The target is a Rieske (2Fe-2S) protein from Actinomycetes, possibly a single domain of it, and the binder is a nanobody of 117 residues. Every structure here, and every gain, loss or lack of change in binding, is computed rather than measured.

Target sequence: MTVGAARLVQVAALADVPLGWVLKVRVGSRELAVAHNEDGIYVMDNSCTHAGGPVGDTRLKEGCFVECPWHNSVFDVRTGAVVRGPARKELKAYDVTVQDGKIFVSLPD

Starting nanobody, numbered sequentially like the target: EVQLVESGGGLVQPGGSLRLSCVGSGRNLVDYAMGWYRQAPGQEPEFLARIYGEGYPRYADSVKGRFTISRDLAKSTVYLQMDYLKPEDTAVYYCNAREYNSKAEAWGQGTQVTVSS

Predicted structure:
């Protein structure tokens, strides 16, 4: 699916991301985290904004939070917002489309 | 566009069981979180259950332990097993398909469930 100058890029299969899970994926040079909660599928950068720790390949806490294993920063997967430091900057969140059992993000060309 | 058709409703005595079915067509149900709602006359629709992905269910407190949602993606069908039925379960039961993230929804026409002696 193509929308204007942006492109939809497949980042994961829906079957690979159970409810309550955050999957780490690599798309080109990007490392992304794909979260599945009761409200939907959310995709954000995998690298914690504090020191670069990986937030993916973890289970969601309280259905909506992801915790970096290095220094225990916590982010809301729905927006990328910081819930608990030491991180002070939100994770970049991406626009998500789910189609034919596949998860896509909209990326600039 | 997804089209949904419910079946399996009917008259049952208190304490009995029914299994509702919802068959989808037009679109692949894999892309939807599938749910069941019910509505009695003069009331707002009540959420009962939803199933995510391959089989990750959630339930309203009012039916937890008595109702079980499941799906068969190969048959494009979602089920609601209802056990220990009570008169207050009497309602029209609707199947619902909700797209991930867009929140667009489709509804079936409903199937009547009546729990009475």

In CDR1, the nanobody's Val30 and Asp31 rest against the target loop around Asp100 and Gly101. In CDR2, its Tyr52 and Tyr56 cover target Leu19, while its Arg58 forms a salt bridge with target Glu38. In CDR3, its Tyr100 lies against target Leu14, Ile41 and Val98, and its Arg98, Asn101 and Lys103 hydrogen-bond to the target's backbone. Each round alters the parent sequence, meaning the best design so far, and is compared with it.

What does N101Y do in CDR3, where the binder's Asn101 hydrogen-bonds to the backbone of target Ile41? Predicted binding is reduced, and the replacement is dropped. The variant has no reliable placement on the target. A small amide can meet a backbone at close range, which a long aromatic side chain probably cannot.

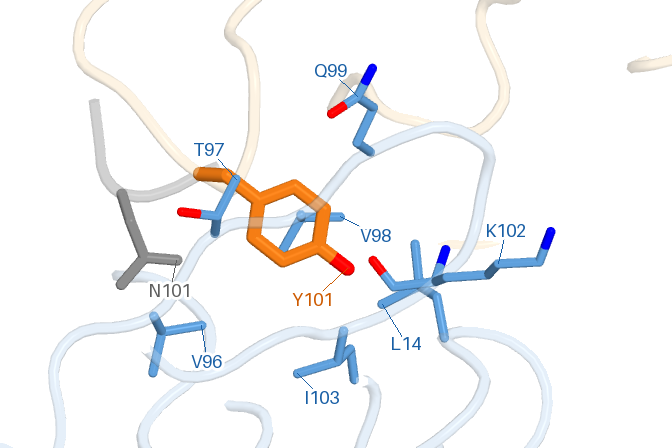
N101Y is laid onto the parent's pose near target Val96, Thr97 and Val98, with the old side chain gray, the new one orange and target residues blue. The close-ups each come from a single predicted structure, whose polar contacts are dashed; the text goes by what most predictions agree on, which may be fewer bonds.

How do D31N, Y56F and Y100Q fare together? The binder's Asp31 hydrogen-bonds to the backbone of target Asp100 and Gly101, its Tyr56 touches target Pro18 and Leu19, and its Tyr100 meets target Leu14, Ile41 and Val98. The combination is expected to reduce affinity and is set aside. Its position on the target is uncertain. Putting a polar amide against greasy side chains may be costly, but no single replacement can be blamed.

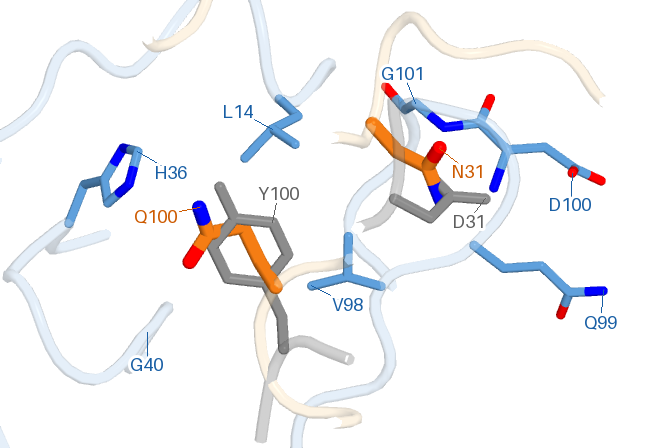
Y100Q and D31N are shown with target Leu14, His36, Val98, Asp100 and Gly101.

What comes of Y56W, which enlarges the CDR2 ring lying on target Pro18 and Leu19? The variant is predicted to bind better and becomes the parent sequence. Trp56 retains those neighbors and also reaches target Ala15, Val17 and His36. The binder's Tyr100 now touches and hydrogen-bonds to that histidine too. The broad indole likely covers more of this mostly nonpolar patch than tyrosine does.

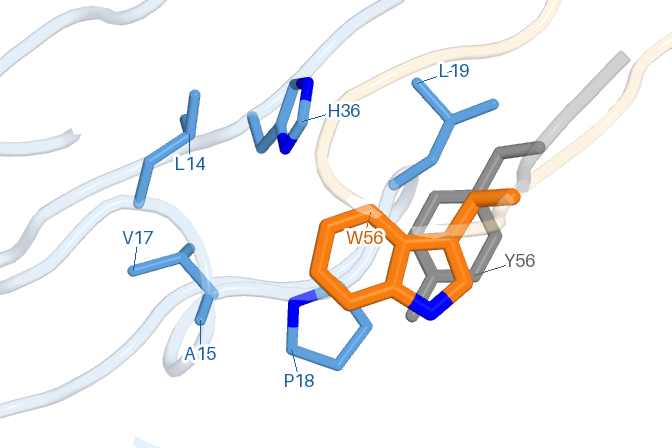
Y56W is shown with target Ala15, Val17, Pro18, Leu19 and His36.

What happens with Y52V, when the binder's Tyr52 touches target Leu19 and Glu38 and hydrogen-bonds to the glutamate's backbone? Predicted binding is sharply reduced, so the tyrosine stays. No dependable complex emerges. Valine lacks both the ring and the hydroxyl, and is probably too short to span those target residues.

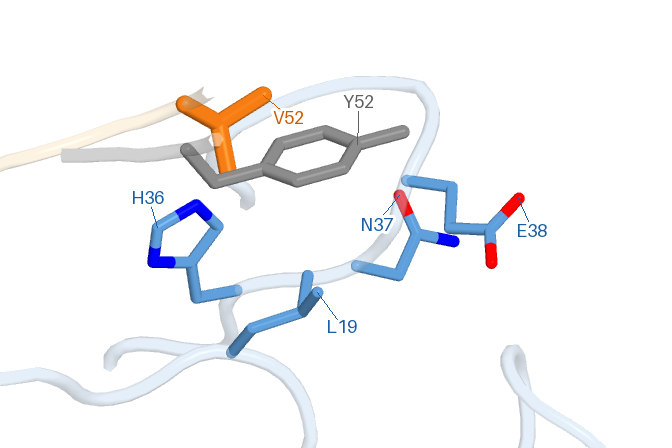
Y52V is shown with target Leu19, His36, Asn37 and Glu38.

What is the effect of combining D31R, R58G and Y100F? The binder's Asp31 bonds to the target backbone close to the like-charged target Asp100. Its Arg58 touches target Leu19 and pairs with Glu38, and its Tyr100 bonds to target His36 amid nonpolar neighbors. This variant is predicted to bind far worse, with no trustworthy pose, and is discarded. Glycine cannot form the salt bridge, nor phenylalanine the hydrogen bond. Either loss could matter, as could the long arginine in CDR1.

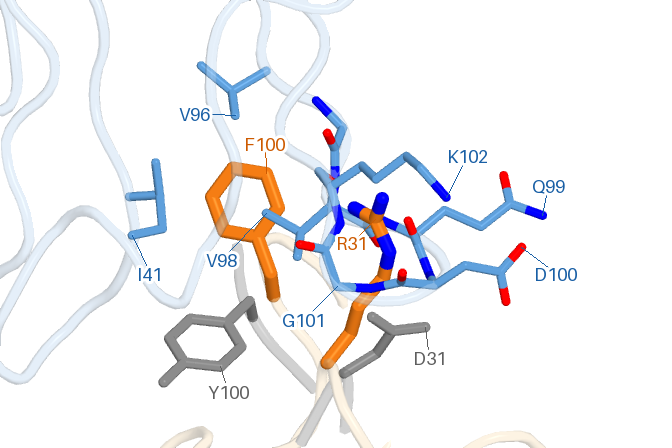
Y100F and D31R are laid onto the parent's pose near target Ile41, Val98, Gln99 and Asp100.

How does Y100D work out, given that the binder's Tyr100 contacts target Leu14, His36, Gly40, Ile41 and Val98? It is expected to reduce affinity greatly, and the parent sequence stands. The nanobody no longer settles into a clear position. Aspartate probably leaves much of the ring's space empty while bringing a charge into largely hydrophobic surroundings.

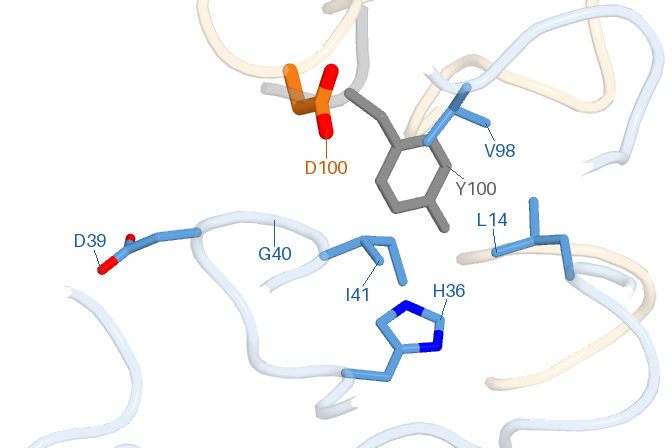
Y100D is laid onto the parent's pose among target Leu14, His36, Gly40, Ile41 and Val98.

What follows from N28Q, Y52F and Y100G as a set? The binder's Asn28 has no lasting contact with the target, its Tyr52 touches target Leu19 and bonds to the backbone of Glu38, and its Tyr100 sits among target Leu14, His36, Ile41 and Val98. Predicted binding is much reduced, and none is kept. The binding geometry is unresolved. Removing the entire side chain at position 100 is a plausible cause, though this round cannot separate the replacements.

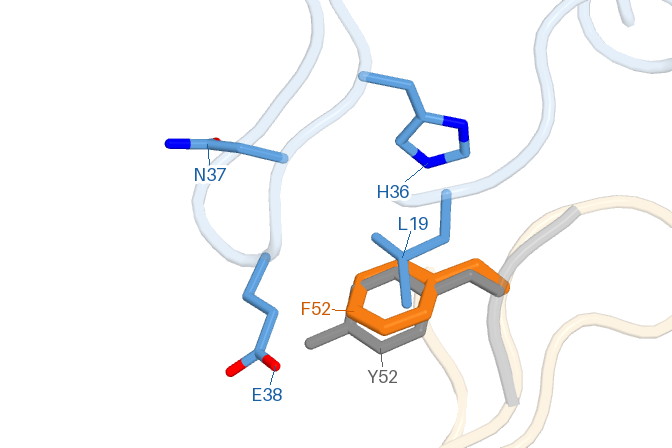
Y52F is laid onto the parent's pose beside target Leu19, His36, Asn37 and Glu38.

What does D31Y do on its own? The binder's Asp31 lies against target Gln99 and Asp100, close to a matching negative charge, and hydrogen-bonds to the backbone of target Asp100 and Gly101. The variant is predicted to bind much worse, so aspartate remains. There is no convincing pose to inspect. A compact carboxylate suits backbone NH groups in a loop, and those bonds may well outweigh the nearby repulsion.

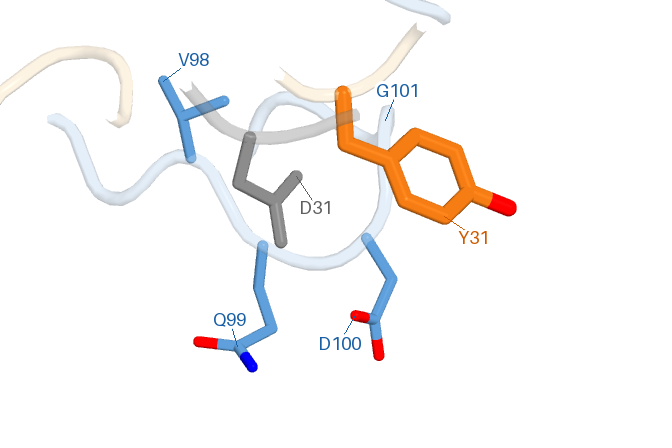
D31Y is shown with target Val98, Gln99, Asp100 and Gly101.

Where do D31I, G53L and W56S lead? The binder's Asp31 bonds to the target loop at Asp100 and Gly101, its Gly53 only grazes target Leu14, and its Trp56 covers the patch around target Pro18 and Leu19. Together they are expected to reduce affinity and are not adopted. The arrangement of the complex is doubtful. Isoleucine's side chain cannot hydrogen-bond, leucine may crowd CDR2 and serine offers little surface, so any of them could contribute.

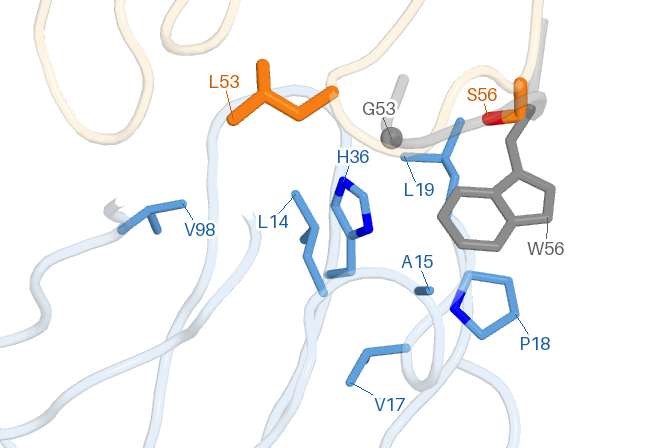
W56S and G53L are shown with target Leu14, Ala15, Pro18, Leu19 and His36.

How does N101L fare, with the binder's Asn101 both touching target Ile41 and bonding to its backbone? Predicted binding is heavily reduced, leaving the parent sequence as it is. No secure placement is found. Leucine is close to asparagine in size, which suggests that this spot needs the polar amide.

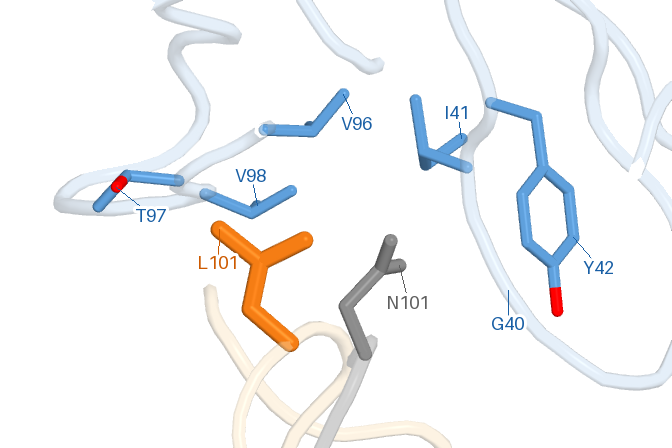
N101L is laid onto the parent's pose near target Gly40, Ile41, Thr97 and Val98.

What about W56V, at the CDR2 residue that spans target Ala15, Val17, Pro18, Leu19 and His36? This design is predicted to bind far worse, and tryptophan is retained. Where the variant would sit is unclear. Valine is hydrophobic too, so the patch seems to call for the reach and flat face of a large ring.

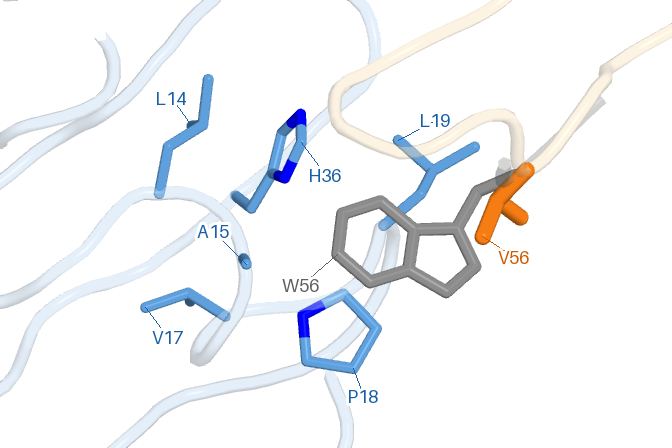
W56V is shown with target Ala15, Val17, Pro18, Leu19 and His36.

What results from Y100K, where the binder's tyrosine bonds to target His36 and rests on Leu14, Ile41 and Val98? The replacement is expected to reduce affinity severely and goes no further. It yields no credible pose. Since lysine and aspartate both do poorly, this site probably prefers a neutral ring to a charge of either sign.

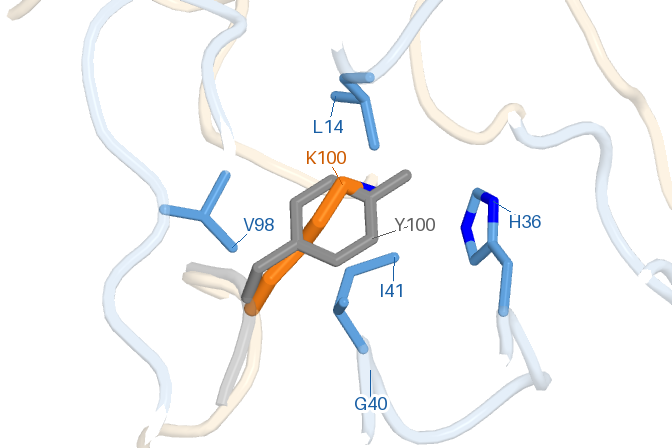
Y100K is shown among target Leu14, His36, Gly40, Ile41 and Val98.

What does E99L change, when the binder's Glu99 in CDR3 makes no persistent contact with the target? Predicted binding is greatly improved, and the variant becomes the parent sequence. Leu99 has no regular partner on the target either, so contacts do not explain the gain. Leucine might steady the loop that presents Tyr100 and Asn101, or shedding a negative charge might help near an acidic target surface.

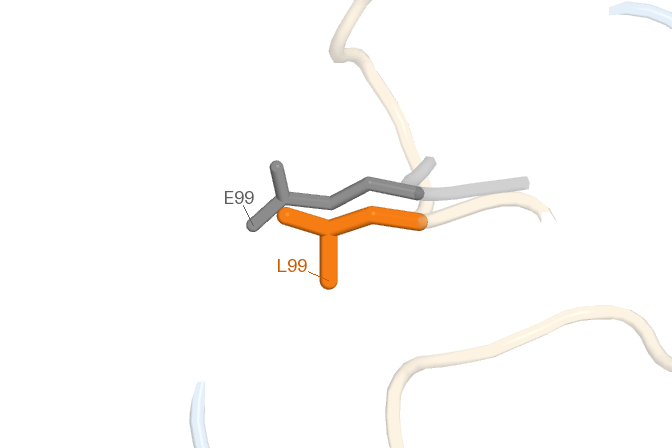
E99L is shown alone, with no target residue close enough to be drawn.

How do A33S, E54V and S102T perform together? The binder's Glu54 in CDR2 touches target Ala15, while its Ala33 and Ser102 make no sustained contact. The set is expected to enhance affinity, and all three are carried forward. Val54 still touches target Ala15, and Ser33 and Thr102 stay clear of the interface. The binder's Tyr52 loses its hydrogen bond to the backbone of target Glu38. A nonpolar valine may suit the alanine better than glutamate does, but the credit belongs to the set as a whole.

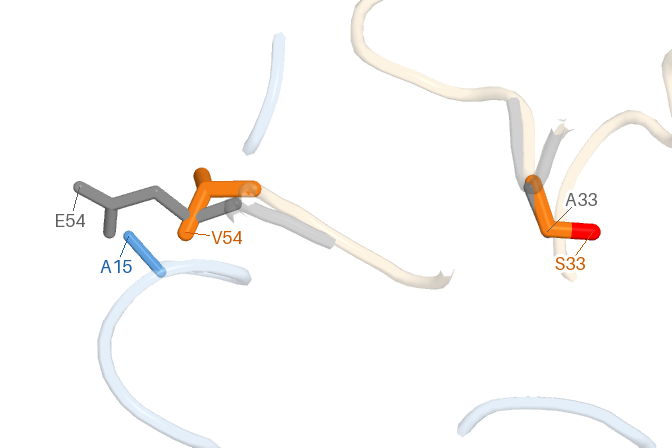
E54V and A33S are shown with target Ala15.

What does Y52F do by itself, with the binder's Tyr52 now simply resting against target Leu19 and Glu38? Predicted binding is essentially unchanged, and the parent sequence keeps its tyrosine. Phe52 touches the same target residues. In this background the hydroxyl appears dispensable, and the earlier result with valine suggests that the ring is what matters.

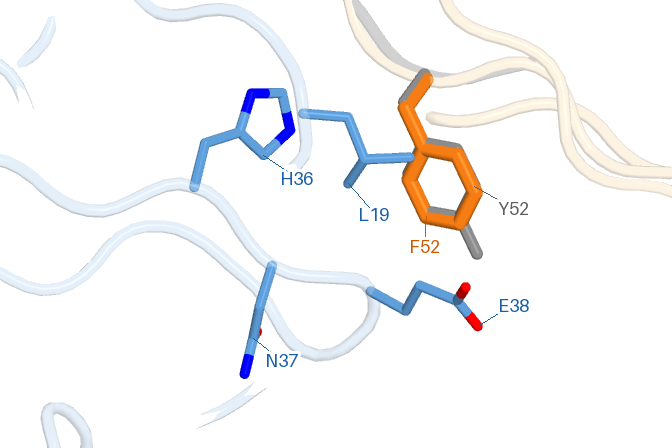
Y52F is shown with target Leu19, His36, Asn37 and Glu38.

What does N101L do in the current parent sequence, whose Asn101 still touches target Ile41 and bonds to its backbone? The variant is predicted to bind worse and is not kept. Leu101 lies against target Thr97 instead, and the binder's Asp31 loses touch with target Val98. The new contact apparently does not make up for the hydrogen bond, which fits the earlier results with leucine and tyrosine.

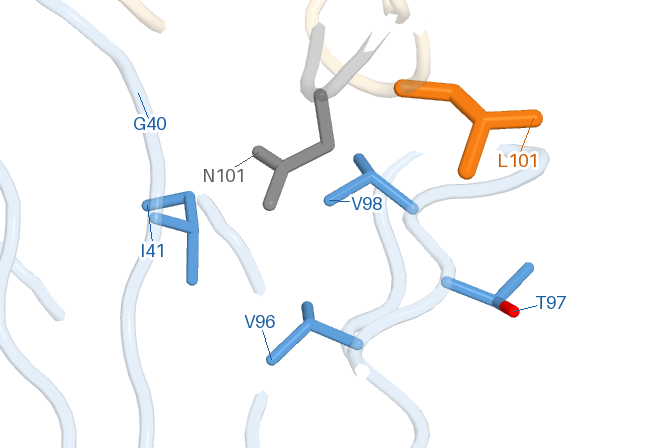
N101L is shown with target Gly40, Ile41, Val96, Thr97 and Val98.

The best design overall carries A33S, E54V, Y56W, E99L and S102T. It is predicted to bind far better than the starting nanobody, and its interface is modelled with confidence.

Final sequence: EVQLVESGGGLVQPGGSLRLSCVGSGRNLVDYSMGWYRQAPGQEPEFLARIYGVGWPRYADSVKGRFTISRDLAKSTVYLQMDYLKPEDTAVYYCNARLYNTKAEAWGQGTQVTVSS

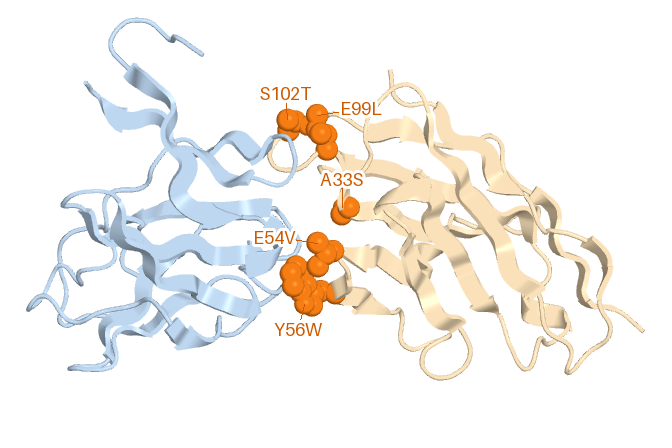
The whole final complex is shown with the target pale blue, the binder pale orange and the side chains that differ from the start as orange spheres.

For this target, the predictions favor aromatic rings at three binder positions: tryptophan at 56 over target Ala15, Val17, Pro18, Leu19 and His36, tyrosine at 100 among target Leu14, His36, Ile41 and Val98, and tyrosine or phenylalanine at 52 against target Leu19 and Glu38. They also favor short polar side chains that bond to the target's backbone, with binder Asp31 at target Asp100 and Gly101, and binder Asn101 at target Ile41. The binder's Arg58 supplies a salt bridge to target Glu38, though it is never tested alone. Leucine is strongly preferred to glutamate at binder position 99 despite lying off the interface, and Ser33, Val54 and Thr102 are supported only as a group. The changes predicted to weaken binding, and so to avoid, are shrinking the rings at 52 or 56, putting a charge at 100, and trading the short polar side chains at 31 or 101 for bulky or greasy ones.